Target, the protein component of ribonuclease P from Spirochaeta thermophila: MKRSLTKKERLARPKDIQRLFLEGRKVRVKGAGLTFIENGRDYCRILFVVPRSIKSKVERNRLKRVARECVRLQKDLLPPGYDLALILFPGDYLYEARMEQFRSLLKAAELVGEMDRIS

Starting design, an 82-residue minibinder: NEEREKEIIEWMDAYWSATEDIVERQGTLILNYKNGIASIETTAKSKEEAEEVKKELREAAKAIGGALSEENINISVKYEEQ

The predicted pose of the binder on its target:
Amino acid sequence: MKRSLTKKERLARPKDIQRLFLEGRKVRVKGAGLTFIENGRDYCRILFVVPRSIKSKVERNRLKRVARECVRLQKDLLPPGYDLALILFPGDYLYEARMEQFRSLLKAAELVGEMDRIS
Amino acid sequence: NEEREKEIIEWMDAYWSATEDIVERQGTLILNYKNGIASIETTAKSKEEAEEVKKELREAAKAIGGALSEENINISVKYEEQ
Repeated sequence: MKRSLTKKERLARPKDIQRLFLEGRKVRVKGAGLTFIENGRDYCRILFVVPRSIKSKVERNRLKRVARECVRLQKDLLPPGYDLALILFPGDYLYEARMEQFRSLLKAAELVGEMDRIS
Repeated sequence: NEEREKEIIEWMDAYWSATEDIVERQGTLILNYKNGIASIETTAKSKEEAEEVKKELREAAKAIGGALSEENINISVKYEEQ
């Protein structure tokens, strides 16, 4: 199973990002949020966001790294055809809790596949 | 139009922050903006809790004010009884 995010899976164009945040649906669970919109492609694109309240570069980079890793290790859960923005809020969450936050967001957004619904 | 879109995005971000305690208690919250209306959805464990949560969600929107007024906000709190 591939565990790296490719360049085409990066959501980077400013207009695409603006459309995502304006028109995308937003789901929040404790500790994390997901914004998502259909993208018309056969693959997923993702953006990692850090709350504006976090000013420390070290903390911002750490939070982004945790978010990227949680998605990379669960890359098979990424929904084809969607642009996503994942935000992790600060808190004392262990790595496994962060992994579960991503899964919970996909479930609440109704973006889970057949396998995930049958656990 | 660009300035209005930015105001809507900022309103939604502020609402996101203002409802943190509610999300922590209720588990999830869904926010969507379409055709001038912000739709806010969550769940509750009973009809009575749903009414309380709906009131709290509306009060959070009033506290922010600004880009969206009450007639532009729809709140839905779903509940199931066992």

The site spans a target helix bearing Q18, F21 and L22, and a strand from R25 to V29, followed by K30. The binder lays its first helix across this surface and pairs its first strand with the target's, through backbone hydrogen bonds from binder L29 to target R28 and binder L31 to target K26.

All structures and outcomes here come from comparing computed models, with nothing measured. Every change is made in the binder, starting from the best design so far, called the template.

## Design 1

Problem: Helix residue I9 packs against target F21 and L22, D13 forms a salt bridge with target R52, and loop residue G27 grazes target R28 to K30. What do I9→L, D13→E and G27→S do?

Solution: Predicted affinity is far lower. L9 keeps F21 but loses L22, E13 only brushes R52, and S27 makes little contact. Both losses may contribute, though the changes cannot be separated.

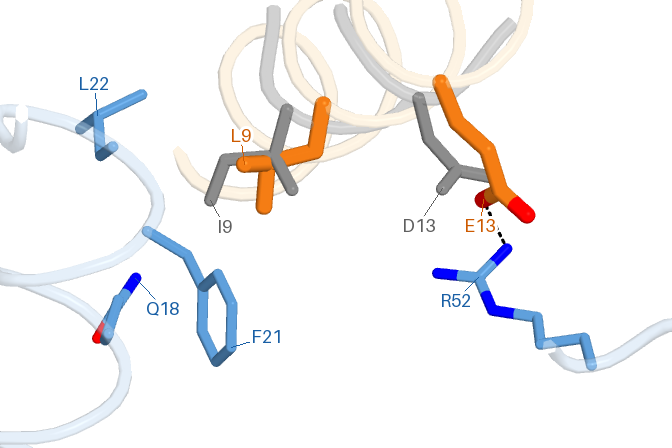
I9→L and D13→E near target Q18, F21, L22 and R52, with old side chains gray, new ones orange and target residues blue. The close-ups each come from a single predicted structure, whose polar contacts are dashed; the text counts only contacts that most of the models share.

## Design 2

Problem: E5, in the first helix, hydrogen-bonds to target Q18 and packs against L22. How does the shorter acid of E5→D fare?

Solution: It is predicted to strengthen binding, and D5 enters the template. It keeps L22 but loses the hydrogen bond, so the contacts do not explain the gain.

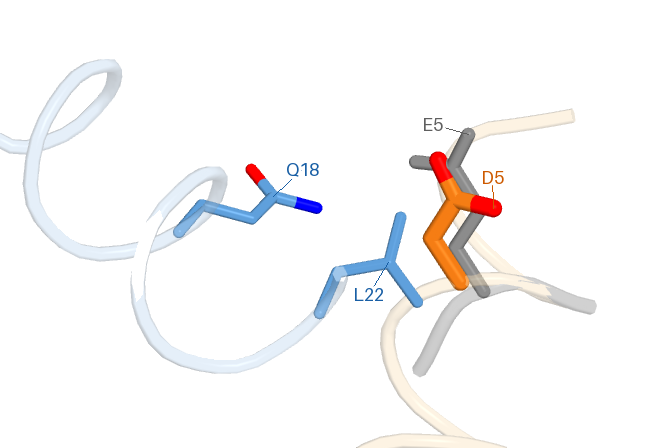
E5→D beside target Q18 and L22.

## Design 3

Problem: Helix residue M12 rests on target L22 and K26, strand residue Y33 rests on L22, and T19 has no steady contact. What follows from M12→F, T19→Y and Y33→L?

Solution: The design is predicted to bind far worse, with no reliable placement on the target. Reshaping two side chains around L22 may spoil their fit, but T19→Y could also be responsible.

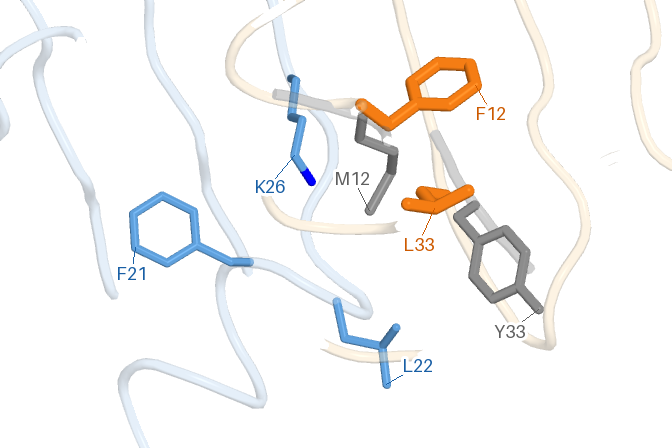
M12→F and Y33→L, overlaid on the template's pose, with target F21, L22 and K26.

## Design 4

Problem: E24, in the first helix, lies against target K30. Does removing its charge with E24→Q matter?

Solution: The change is predicted to be harmless, without improving on the template. Q24 only skims K30, suggesting that this contact contributes little.

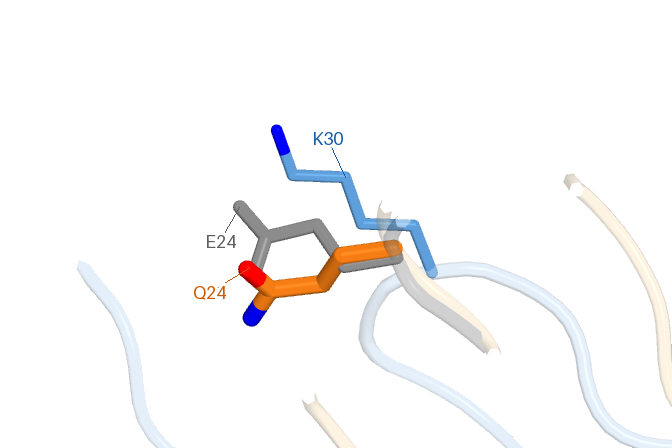
E24→Q beside target K30.

## Design 5

Problem: E2 grazes target Q18, and V77, in the third strand, has no steady target contact. What about E2→D with V77→A?

Solution: Predicted affinity is about the same, and the template stays. D2 still grazes Q18 and A77 remains out of contact, so neither seems to alter the interface.

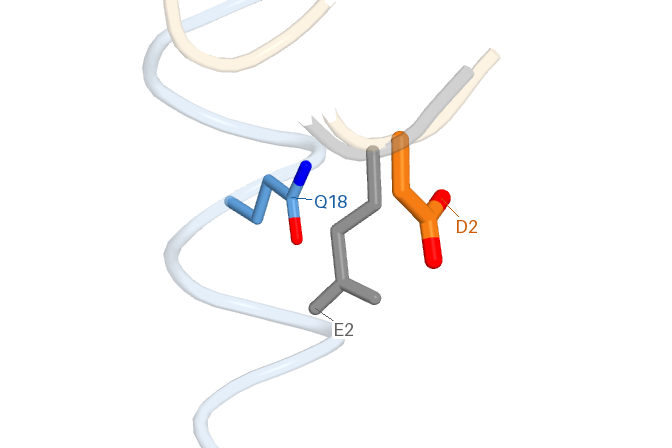
E2→D near target Q18.

## Design 6

Problem: Neither helix residue E10 nor strand residue V77 touches the target steadily. What happens with E10→Q and V77→Y?

Solution: The pair is predicted to weaken binding. Both stay out of contact, and a salt bridge appears between binder K78 and target E110, which leaves the decline unexplained.

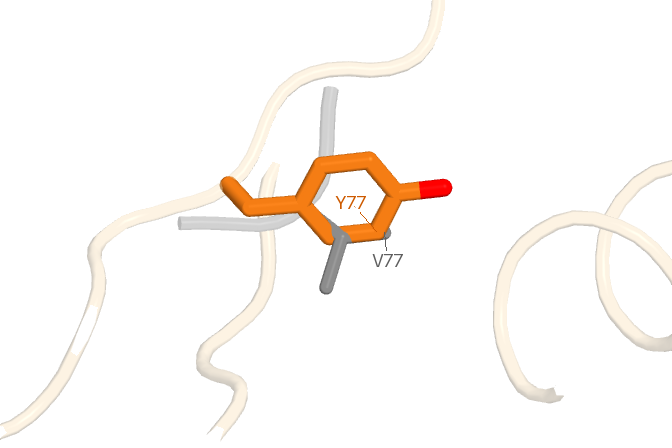
V77→Y, with the old binder overlaid on the new pose and no target residue close enough to show.

## Design 7

Problem: Helix residue W16 covers target K26, V27, R28 and F89, with a backbone hydrogen bond to R28. Strand residue N32 packs against target R25, while E41 has no steady contact. How do W16→M, N32→R and E41→R fare?

Solution: The design is predicted to bind better, and all three join the template. M16 keeps only the R28 packing and hydrogen bond, binder E20 stops packing on R28, R32 lies against the like-charged R25, and R41 makes no steady contact. These contacts offer no obvious reason for the gain.

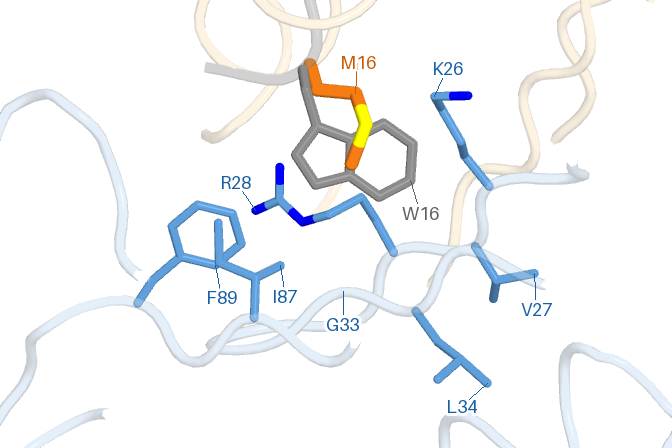
W16→M among target K26, V27, R28 and F89.

## Design 8

Problem: M16 now sits against target R28, and G27 grazes target R28 to K30. What is the effect of M16→D and G27→W?

Solution: Predicted affinity drops sharply, and the binder finds no dependable pose. Aspartate may be too short and polar to cover R28's hydrocarbon stem, or tryptophan may strain a loop that needs glycine's flexibility.

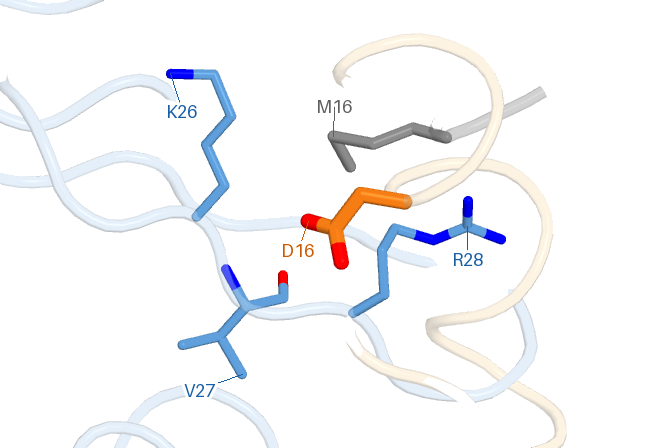
M16→D, overlaid on the template's pose, with target K26, V27 and R28.

## Design 9

Problem: In the first helix, K6 brushes target Q18 and E10 has no steady contact. What do K6→Y and E10→D bring?

Solution: They are predicted to be very harmful, although their contacts are unchanged. Aspartate favors helices less than glutamate does, so the cause may lie within the binder.

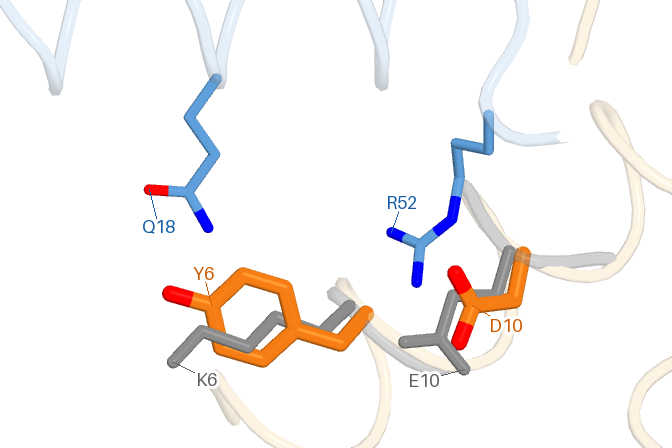
K6→Y and E10→D with target Q18 and R52.

## Design 10

Problem: D13 now barely reaches target R52, helix residue V23 packs against target R28 and V29, and L31 pairs with and packs against target K26. What comes of D13→H, V23→L and L31→Q?

Solution: The design is predicted to bind much worse, in a different pose. H13 still skims R52, but L23 now grazes target P14 and Q31 has no steady contact. Losing the strand pairing there is a plausible cause, though no change is isolated.

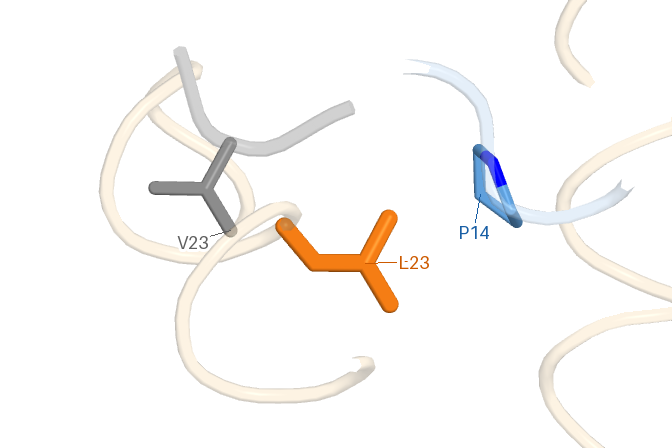
V23→L near target P14, with the old binder overlaid on the new pose.

## Design 11

Problem: K6 lightly touches target Q18, and L31 lies along target K26. How does the binder respond to K6→L and L31→N?

Solution: Predicted binding weakens greatly, and no convincing complex forms. Backbone hydrogen bonds need no particular side chain, but leucine's packing on K26 may hold the strand in place. K6→L could share the blame.

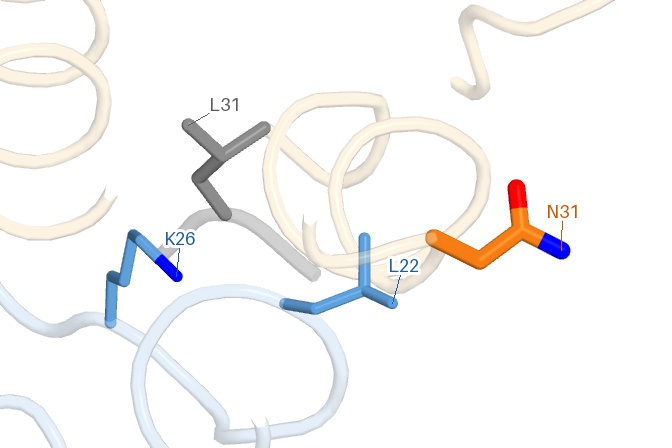
L31→N, overlaid on the template's pose, with target L22 and K26.

## Design 12

Problem: D5 packs against target L22. What does the hydrophobic replacement D5→I do beside this leucine?

Solution: It is predicted to be harmful. The pose shifts, and I5 has no steady target contact. Since both acids do better, this spot near the helix's start may prefer a polar or negative side chain.

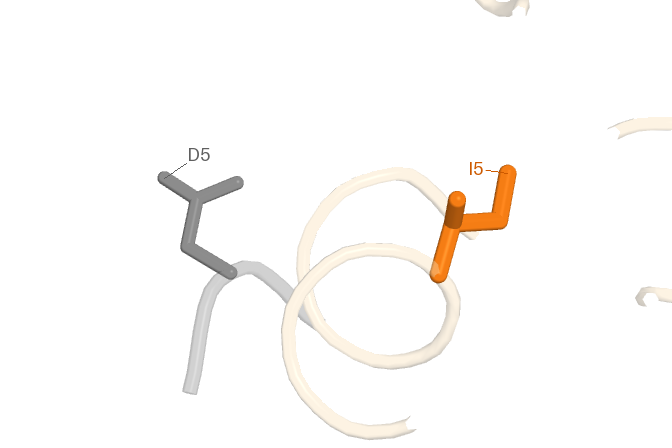
D5→I, with the old binder overlaid on the new pose and no target residue close enough to show.

## Design 13

Problem: D13 skims target R52, and E24 lies against target K30. What results from D13→E with the charge reversal E24→K?

Solution: Predicted affinity hardly moves, so the template stays. E13 forms a salt bridge with R52, and K24 packs against K30 despite their like charges. The effects could cancel, but design 4 also suggests that charge at 24 matters little.

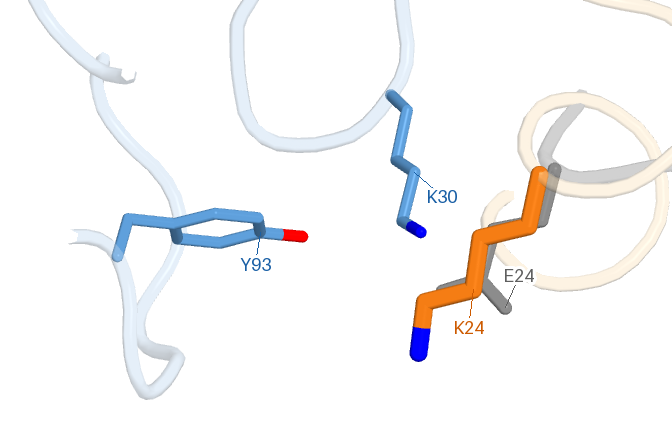
E24→K with target K30 and Y93.

## Design 14

Problem: Helix residue I8 rests on target L22, V23 on target R28 and V29, and L31 on target K26. What do I8→M, V23→I and L31→K do together?

Solution: They are predicted to weaken binding severely, leaving no trustworthy pose. K31 would bring a positive charge beside K26 and is another polar replacement for this leucine, making it a suspect, though an unproven one.

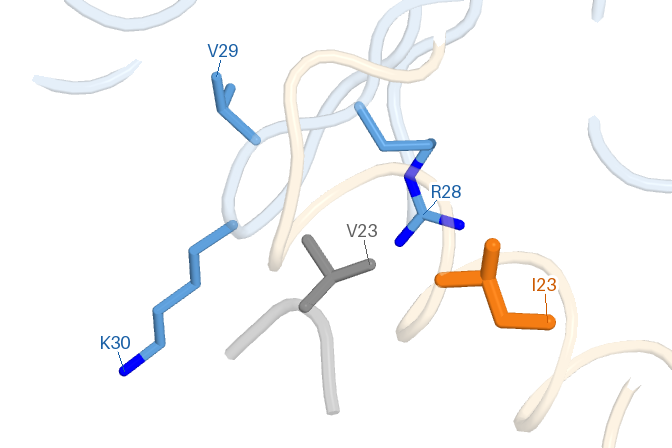
V23→I, overlaid on the template's pose, with target R28, V29 and K30.

## Design 15

Problem: V23 packs against target R28 and V29. What happens with V23→R alone?

Solution: The design is predicted to bind far worse, and its placement becomes uncertain. A long, positive side chain probably suits neither the close packing nor the neighboring target R28 and K30.

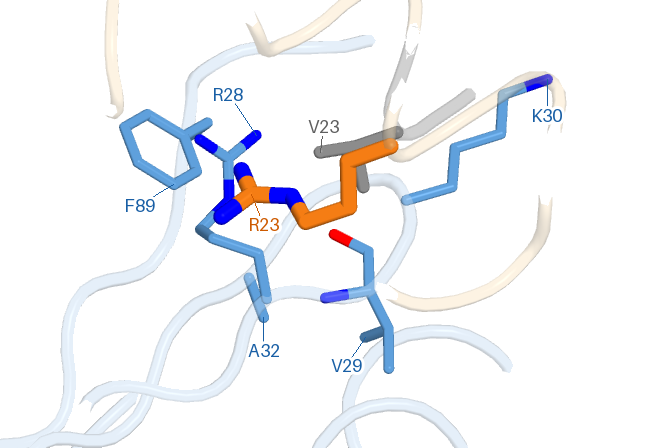
V23→R, overlaid on the template's pose, with target R28, V29, K30, A32 and F89.

## Design 16

Problem: M16 packs against target R28 and makes a backbone hydrogen bond to it. What does restoring tryptophan with M16→W do?

Solution: Predicted affinity is lower. Yet W16 keeps both interactions and adds target K26, V27 and G33, while binder E20 regains packing and a salt bridge with R28. Methionine is favored in this template despite touching less, perhaps because its flexible chain fits more easily.

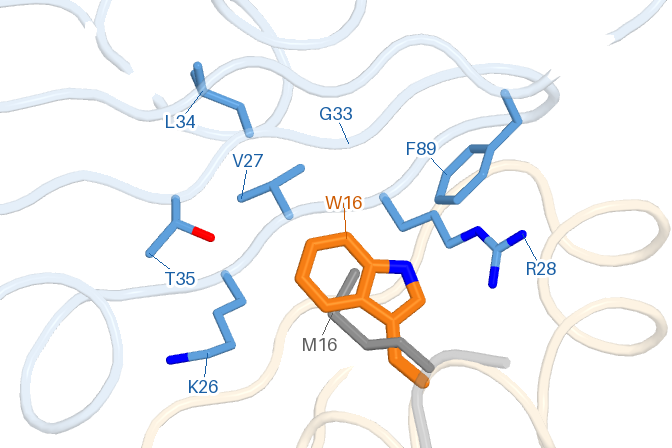
M16→W among target K26, V27, R28, G33 and F89.

## Design 17

Problem: In the binder's loops, T28 packs against target A108 and A67 has no steady contact. How do T28→A and A67→P fare?

Solution: The pair is predicted to be helpful, and both enter the template. A28 only brushes target R28, V29 and A108, and P67 stays out of contact. Less bulk may ease the strands together, or proline may stiffen its loop, but neither effect is isolated.

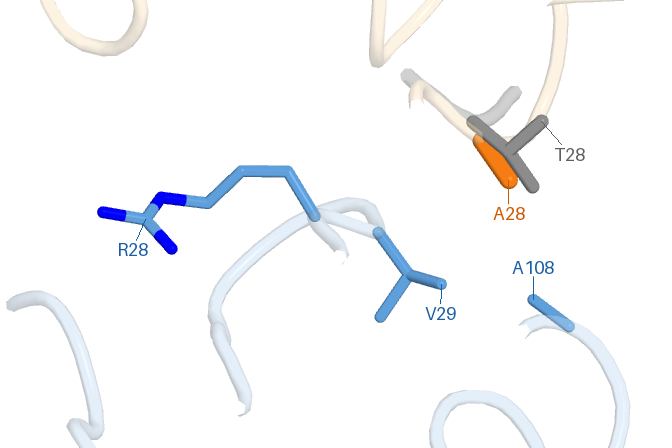
T28→A near target R28, V29 and A108.

## Design 18

Problem: M12 rests on target L22 and K26. What is the effect of M12→Q, similar in length but polar?

Solution: It is predicted to be very harmful, and no reliable pose remains. An amide probably cannot replace methionine's hydrophobic packing on L22 and the stem of K26.

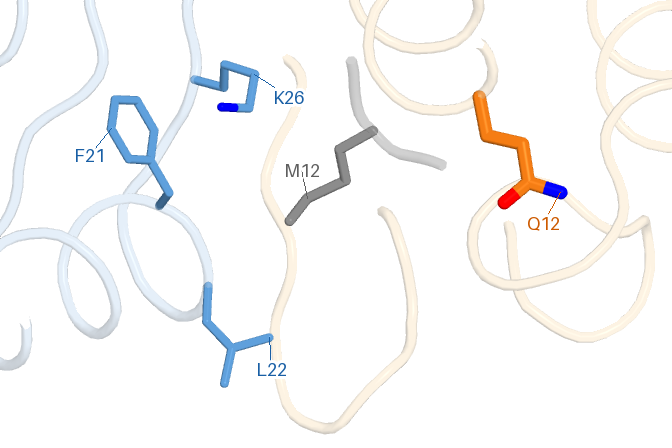
M12→Q, overlaid on the template's pose, with target F21, L22 and K26.

## Design 19

Problem: V23 sits against target R28 and V29. What does V23→I, one carbon larger, do alone?

Solution: It is predicted to be harmless, and the template keeps valine. I23 preserves both contacts, probably because it is similarly branched and hydrophobic. This points toward I8→M or L31→K as the trouble in design 14.

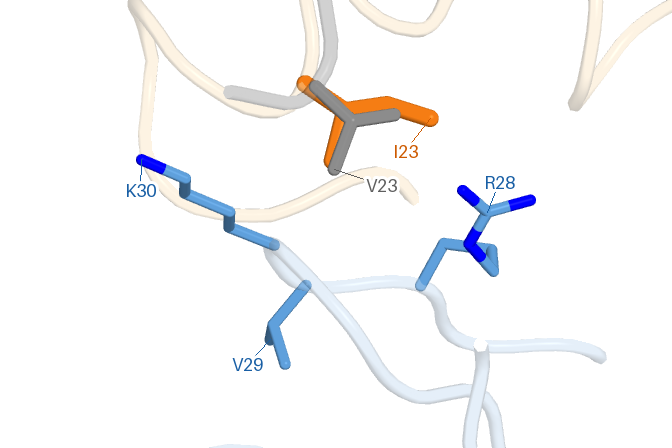
V23→I with target R28, V29 and K30.

## What the target wants

The best design overall is design 17: NEERDKEIIEWMDAYMSATEDIVERQGALILRYKNGIASIRTTAKSKEEAEEVKKELREAAKAIGGPLSEENINISVKYEEQ

It carries E5→D, W16→M, T28→A, N32→R, E41→R and A67→P. It is predicted to bind far better than the starting design, with a confidently modelled interface.

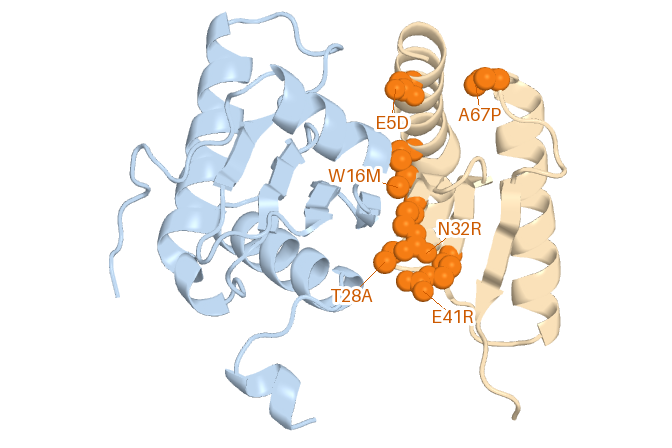
The final complex, with the target pale blue, the binder pale orange and side chains that differ from the start as orange spheres.

The predictions favor a binder that surrounds target L22 with I8, I9, M12 and Y33, and pairs L29 and L31 with the target's strand, while I30 packs on target V27. They prefer aspartate at binder position 5, methionine at 12 and 16, and valine or isoleucine at 23. Leucine at 31 looks worth keeping, although it is only ever replaced alongside other changes.

Binder D13 and E24 form salt bridges with target K26 and K30 in the final model, but the charge at 24 appears dispensable. The predictions argue against glutamine at 12, arginine at 23, isoleucine at 5, tryptophan at 16 and probably polar residues at 31. Although this site is rich in positive charge, they favor well-fitted hydrophobic packing and strand pairing over simply adding salt bridges.